# Shaping a nanobody against a LexA DNA-binding domain protein

The starting design is a nanobody that lies against helices and an adjoining loop of its target, a LexA repressor DNA-binding domain-containing protein from Myxococcaceae.

Target: MNCQRPLPEHGPSGGAPTGRQLEVLAYVHAYKQANEMAPSARELCTRFGWSSLNAAWDHLSRLEQLRLLTRRAKAARSLRLTESGKALAQAYLSAHPEVLHG

Starting design: EVQLVESGGRLVRTGGSLRLSCAASGRISDIIVMGWFRQAPGKEREVVAAIKVSNGSTWHADFVKGRFTISRDNAKNTVYLQMNSLKPEDTAVYYCAALVYDSPDNVYQLYWGQGTQVTVSS

Backbone model:
């Protein structure tokens, strides 16, 4: 099976996240629940071992394209999960409680 | 594709009990989590409870802990939500959900039932 699937048959909400994308989404959700604020891009880099903020922005842009989160331009810690994003994140966390490490 | 059919929602009085059921059909071998969400009028949908298919471990939201219990019948691919000590605040549409890992495409999909109404009267 190739790693890319054909164009989805559903409209804009038909895309689906990979495991890595869902892990990032779940971390943002769990971080917000524990700290009552969104993680910064630098904190994402630390958590996921990314060497640059561009890597964090690229991952966040993909989650926005999937309509799983939104953010405000130029606003630190402005990440907000959509209703779909919260549901996916919480379902994933039910199987992977270790995502936050504490 | 996965189909989920909920049943069991109805009107009950405060302090009462109710059991919801959700039967899964279709490509059910790839389901990794089943769970219950609820949406009250004017509120966002929120997770109530979930069960991991592989080992049966459960998770319950704090606002229902001690009152609601999720369980699963593996043979029938059916999950249940036992709801005890019901309060008016539990009034909502309850949705069954299934998280599926699609290994050919390496993606996760969340499927929903149509919902079942639970109304708790004072």
């Amino acid at each position: 099976m190739n790693c890319q699937r054909p164009l989805p048959e559903h409209g804009p909400s038909g895309g689906a996240p990979t495991g890595r994308q869902l892990e990032v989404l779940a971390y943002v959700h769990a971080y917000k629940q524990a700290n009552e604020m969104a993680p910064s891009a630098r904190e994402l880099c630390t958590r996921f071992g990314w060497s640059s903020l561009n890597a964090a922005w690229d991952h966040l842009s993909r989650l926005e394209q999937l309509r799983l989160l939104t953010r405000r331009a130029k606003a630190a810690r402005s990440l907000r999960l959509t209703e779909s994003g919260k549901a996916l994140a919480q379902a994933y966390l039910s199987a992977h409680p270790e995502v936050l490490h504490g | 594709e996965v189909q989920l059919v909920e049943s069991g929602g109805r009107l009950v009085r405060t302090g009462g009990s109710l059991r919801l059921s959700c039967a899964a059909s279709g490509r059910i071998s790839d389901i990794i989590v089943m769970g219950w969400f609820r949406q009250a009028p004017g509120k966002e949908r929120e997770v109530v409870a979930a069960i991991k298919v592989s080992n049966g471990s459960t998770w319950h939201a704090d606002f229902v802990k001690g009152r609601f219990t999720i369980s699963r019948d593996n043979a029938k691919n059916t999950v249940y939500l036992q709801m005890n000590s019901l309060k008016p605040e539990d009034t909502a549409v309850y949705y069954c959900a299934a998280l599926v890992y699609d290994s050919p495409d390496n993606v996760y999909q969340l499927y929903w039932g149509q919902g079942t109404q639970v109304t708790v009267s004072s």

Numbering runs sequentially along each chain rather than by an antibody scheme, and residues belong to the nanobody unless assigned to the target. All structures and binding effects here, however plausible, are computed rather than measured.

Framework residues Phe37, Val47, Trp59 and Trp112 cover target Ala87 and Gln90, while Glu44 and Arg45 form salt bridges with target Lys86 and Glu83, respectively. Lys52 of CDR2 meets target Ala95. CDR3 spans this helical face and the stretch from target Ala16 to Leu22.

## Mutant 1: V33T+K52D+D105T

Val33 grazes target Ala91, Ser94 and Ala95. Lys52 rests on that last alanine and hydrogen-bonds to its backbone, while Asp105 has no lasting contact. The mutant's predicted affinity, set against the starting design, comes out far behind, and no reliable bound pose emerges. Aspartate cannot replace lysine as a hydrogen-bond donor, which may contribute.

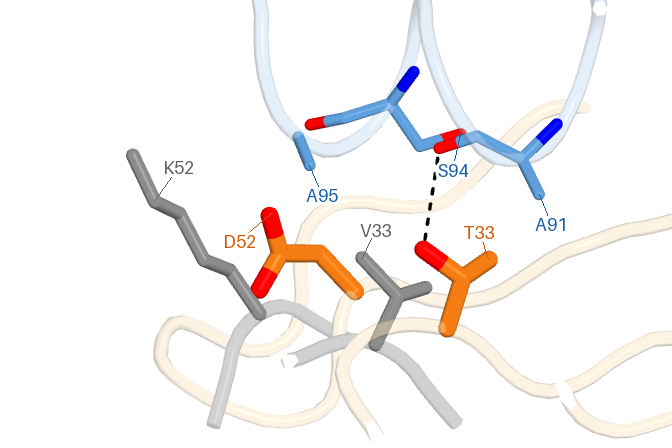
V33T and K52D near target Ala91, Ser94 and Ala95, with old side chains gray, new ones orange and target residues blue. Each close-up shows one of several predicted models, with close polar atoms joined by dashes; a bond that most other predictions lack is treated as absent in the text.

## Mutant 2: P104S+D105T+L110E

Pro104 and Asp105 make no steady contact, whereas Leu110 lies against target Ala87 and Leu88. Predicted affinity after these swaps is greatly reduced, and the placement is uncertain. A carboxylate on this nonpolar patch is a likely cost, though its effect is not isolated.

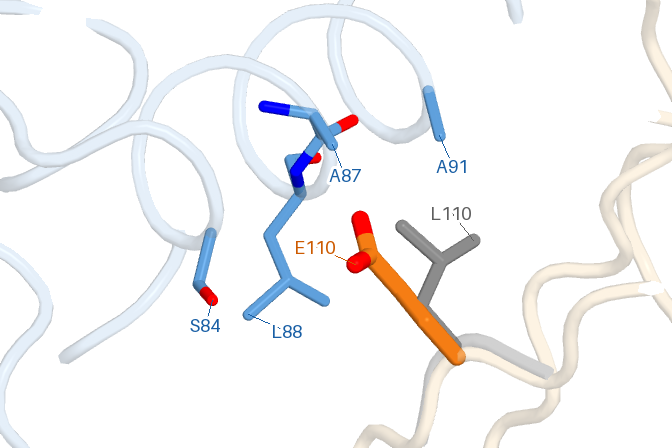
L110E, overlaid on the earlier pose, beside target Ser84, Ala87, Leu88 and Ala91.

## Mutant 3: V107Y

Val107 in CDR3 fits against the target loop at Ala16, Pro17 and Thr18. The prediction for V107Y is a steep decline from the best design so far. No dependable pose shows why, but the ring may be too large for this site.

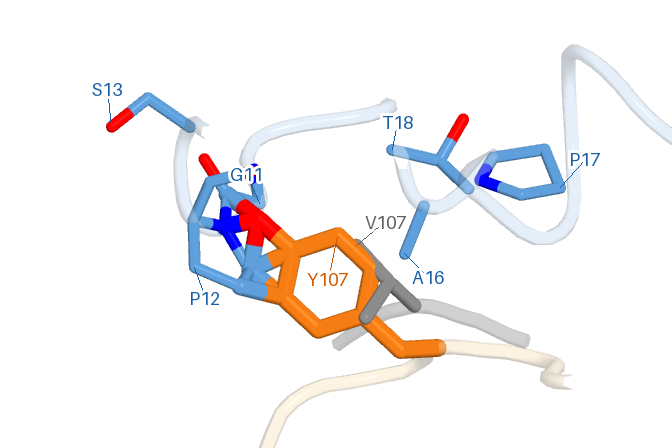
V107Y beside the target loop, including Ala16, Pro17 and Thr18.

## Mutant 4: Q109Y

Gln109 in CDR3 touches target Ala16. Judged against the best design so far, the mutant's modelled hold is firmer, and Q109Y is carried forward. Tyr109 reaches target His10 as well as Ala16, the nanobody shifts, and Val47 gains a backbone hydrogen bond to target Gln90. The ring probably offers the loop a broader packing surface.

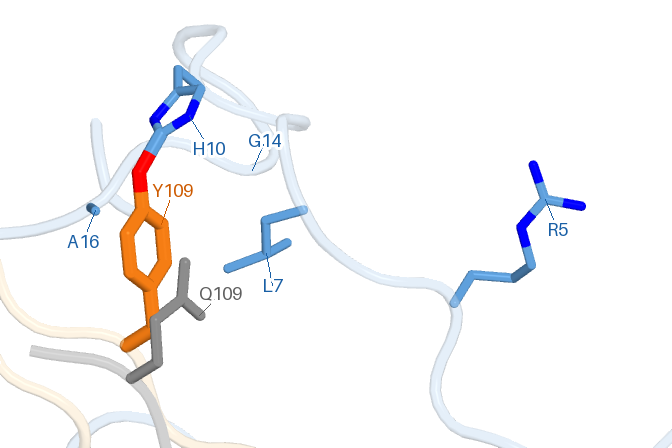
Q109Y among target Arg5, Leu7, His10, Gly14 and Ala16.

## Mutant 5: Y108R+Y109N+Y111F

Tyr108 nestles among target Thr18, Gly19, Leu22 and Tyr92, sharing a backbone hydrogen bond with target Pro17. Tyr109 covers target His10 and Ala16, and Tyr111 brushes target Pro6. With these swaps applied, binding is expected to be much reduced. No convincing pose remains, perhaps because two packing rings give way to polar groups.

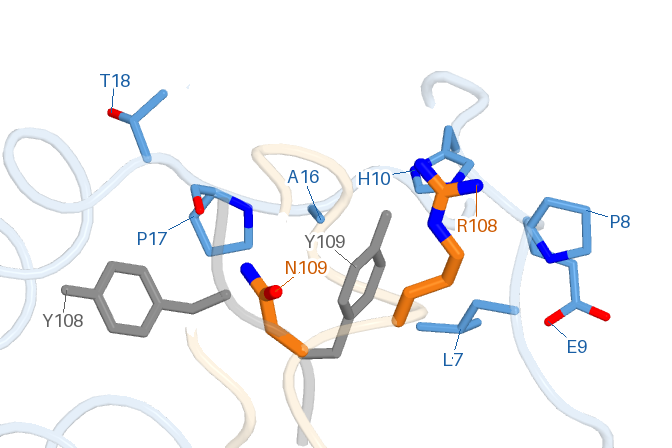
Y108R and Y109N, overlaid on the earlier pose, near target His10, Ala16, Pro17 and Thr18.

## Mutant 6: V33W+Y108M+Y111H

Val33 now rests on target Ala95, Tyr108 lies against target Leu22 and Tyr92, and Tyr111 is peripheral. The computed affinity comes out far behind the best design so far, with no settled pose. Tryptophan may crowd the helix, and methionine may replace a flat ring poorly.

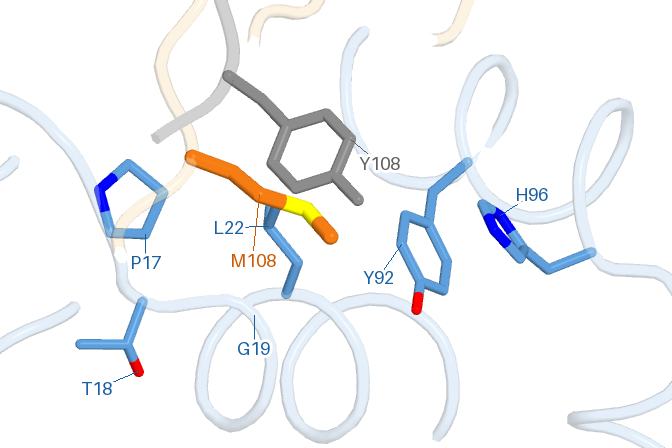
Y108M among target Pro17, Gly19, Leu22 and Tyr92.

## Mutant 7: K52Y+Y108T+Y111M

Lys52 bonds to target Ala95, Tyr108 spans target Leu22 and Tyr92, and Tyr111 skims target Pro6. Predicted affinity after the swaps falls sharply, leaving the pose unresolved. Two well-engaged side chains change together, so neither can be blamed alone.

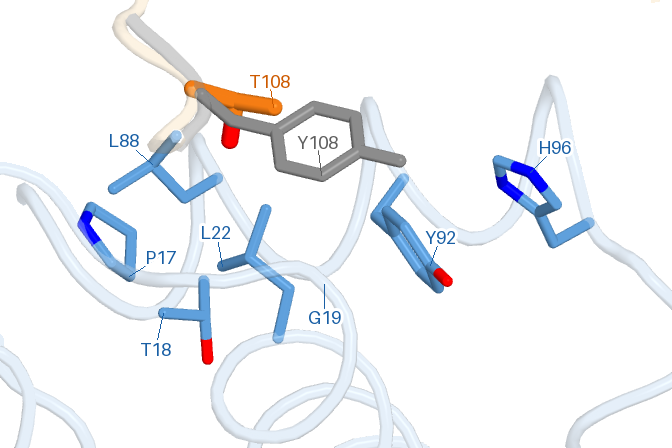
Y108T, overlaid on the earlier pose, near target Pro17, Leu22, Leu88 and Tyr92.

## Mutant 8: L99Y

Leu99 in CDR3 sits on target Ala91. L99Y brings a large predicted decline from the best design so far. The nanobody cannot be placed reliably, and a reasonable inference is that the helix leaves too little room for an aromatic ring.

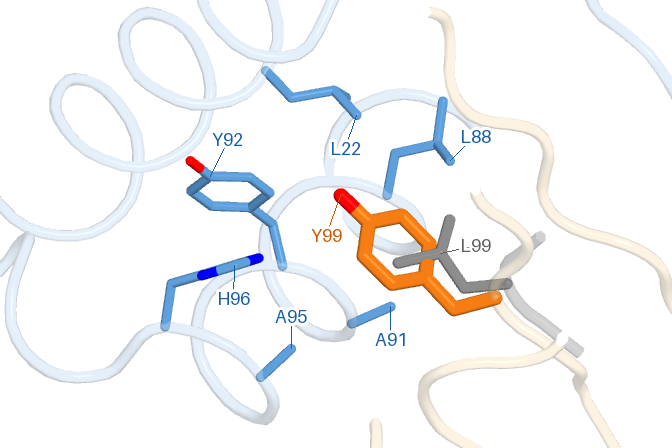
L99Y facing target Leu88, Ala91, Tyr92 and Ala95.

## Mutant 9: Y108G

Tyr108, which contacts target Pro17, Thr18, Gly19, Leu22 and Tyr92, now changes alone. The modelled hold is far looser, and no trustworthy pose results. Glycine could still make the backbone hydrogen bond, so lost side-chain packing or added loop flexibility is the likelier cause.

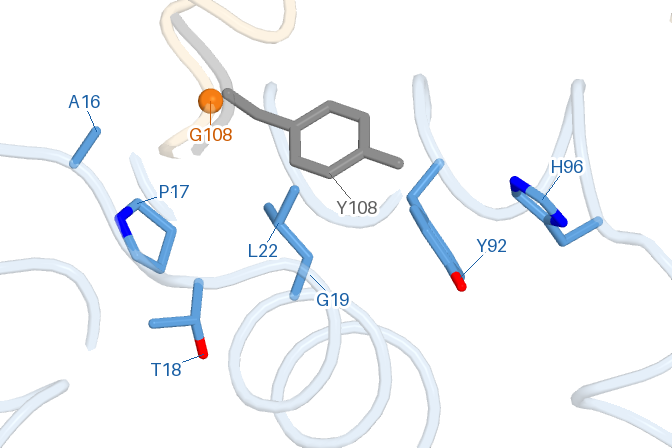
Y108G beside target Pro17, Thr18, Gly19, Leu22 and Tyr92.

## Mutant 10: K52V

Lys52 supplies both packing and a hydrogen bond at target Ala95. With K52V applied, predicted binding is greatly weakened, and the pose is uncertain. Valine is short and has no side-chain donor, so it probably cannot engage the end of the helix as lysine does.

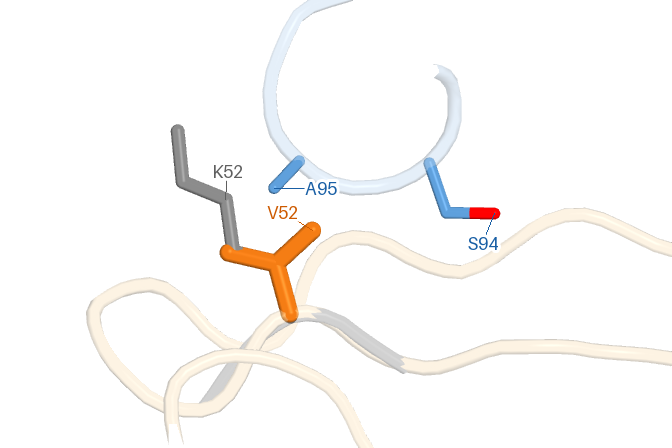
K52V, overlaid on the earlier pose, beside target Ser94 and Ala95.

## Mutant 11: I32E

Ile32 in CDR1 only grazes target His96. The mutant's predicted affinity comes out ahead of the best design so far, so I32E joins Q109Y. Glu32 touches the histidine just as lightly. Elsewhere, Leu99 gains contact with target Tyr92, Val47 loses its hydrogen bond to target Gln90, and Tyr108 loses its packing against target Thr18. These contacts do not clearly explain the gain.

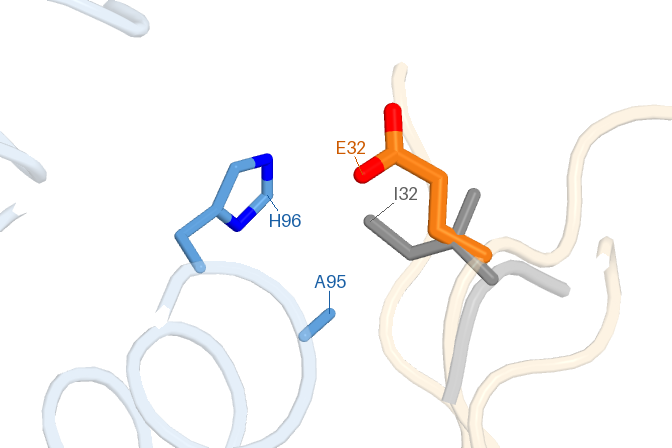
I32E near target Ala95 and His96.

## Mutant 12: E32P+L99F+V107W

Glu32 brushes target His96, Leu99 covers target Ala91 and Tyr92, and Val107 meets target Ala16 through Thr18. Computed affinity after these swaps is much reduced, with no credible pose. Crowding would agree with the earlier tyrosine swaps at 99 and 107, though proline may also distort CDR1.

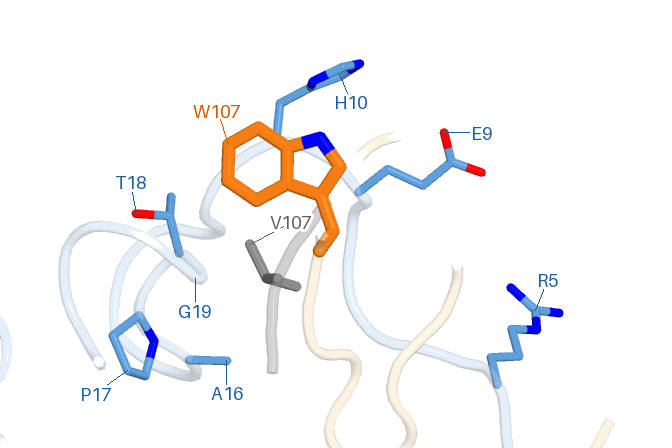
V107W beside target His10, Ala16, Pro17 and Thr18.

## Mutant 13: K52S

Lys52 still hydrogen-bonds to the backbone of target Ala95. The prediction for K52S is a large drop from the best design so far. Ser52 scarcely reaches target Ser94 and Ala95, the pose shifts, and Val33 settles on target Ala91. Serine can donate a hydrogen bond but appears too short to make this one.

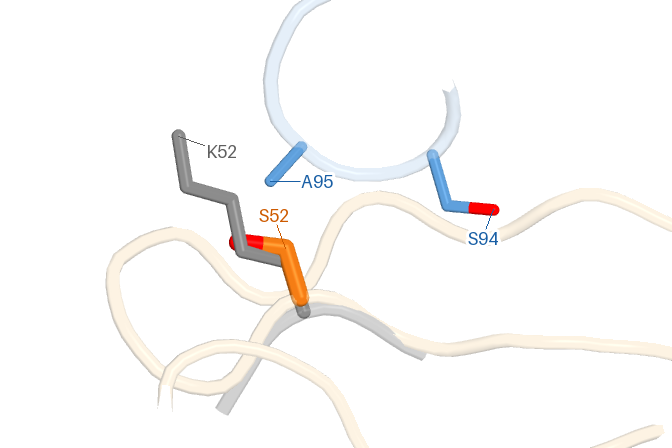
K52S beside target Ser94 and Ala95.

## Mutant 14: Y109E

In the best design so far, Tyr109 leans on target Ala16. With Y109E, the modelled hold is much looser. Glu109 makes only glancing contact with that alanine, suggesting that a flexible, charged side chain cannot supply the ring's packing.

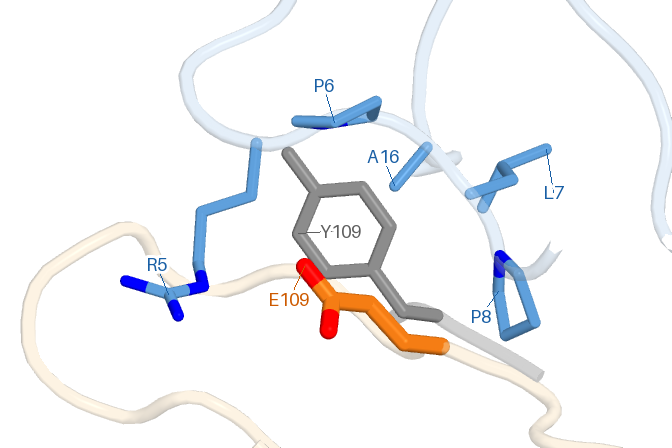
Y109E near target Arg5, Pro6, Leu7, Pro8 and Ala16.

## Mutant 15: P104R+N106D+V107T

Pro104 has no steady partner, Asn106 skims target Pro17 through Gly19, and Val107 lies against target Ala16 through Thr18. With the three swaps applied, binding is predicted to be enhanced, and all are kept. Asp106 forms a backbone-to-backbone hydrogen bond with target Gly19, Thr107 packs only against target Ala16, and Arg104 has no lasting contact. The loop may sit more favorably, but no single swap can take the credit.

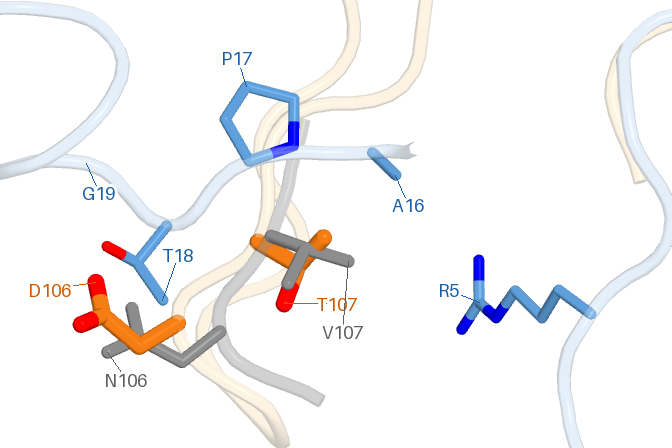
V107T and N106D beside target Ala16, Pro17, Thr18 and Gly19.

## Mutant 16: K52H+R104L+Y109W

Lys52 bonds to target Ala95, Arg104 has no regular partner, and Tyr109 rests on target Ala16. Predicted affinity comes out far behind the best design so far. In a shifted pose, Trp109 adds contact with target His10 and Gly11, and Thr107 with target Pro17. His52 still touches target Ala95 but lacks the hydrogen bond, and Arg45 loses a backbone hydrogen bond to target Glu83. The lost bonds may outweigh the extra packing.

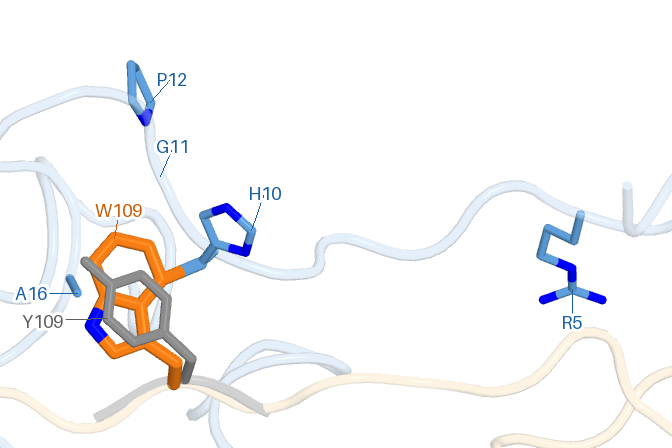
Y109W among target Arg5, His10, Gly11, Pro12 and Ala16.

## The resulting design

The best design overall is mutant 15, which carries I32E+P104R+N106D+V107T+Q109Y. Its predicted binding is far better than that of the starting design, and its interface is modelled with confidence.

Final design: EVQLVESGGRLVRTGGSLRLSCAASGRISDIEVMGWFRQAPGKEREVVAAIKVSNGSTWHADFVKGRFTISRDNAKNTVYLQMNSLKPEDTAVYYCAALVYDSRDDTYYLYWGQGTQVTVSS

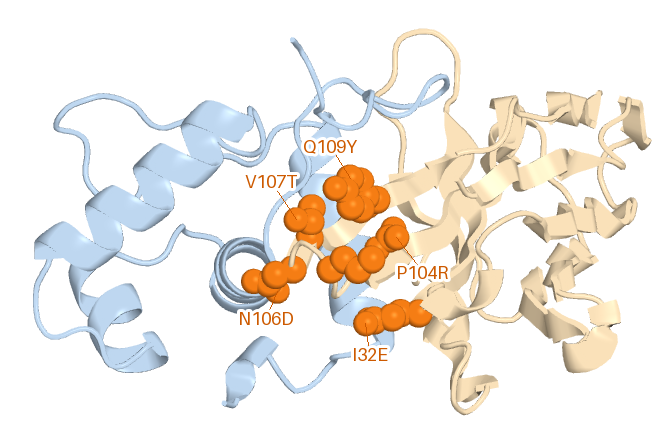
The final complex, with the target pale blue, the nanobody pale orange and the side chains that differ from the start as orange spheres.

## What this target wants from a binder

The predictions favor nonpolar cover for target Ala87, Leu88, Ala91 and Tyr92, supplied by Phe37, Leu99, Leu110 and Trp112. Beside this patch, Glu44 and Arg45 meet target Lys86 and Glu83, although the framework positions are untested. Position 52 appears to need a long hydrogen-bond donor for the backbone of target Ala95, and no replacement tried matches lysine.

Along the target loop, the predictions favor a compact residue at 107, tyrosines at 108 and 109, and backbone hydrogen bonds from 106 and 108 to target Gly19 and Pro17. They also prefer glutamate to isoleucine at 32, for unclear reasons. They argue against aromatic bulk at 99 or 107, shortening Lys52, removing the ring at 108, and placing glutamate at 109 or, less certainly, 110.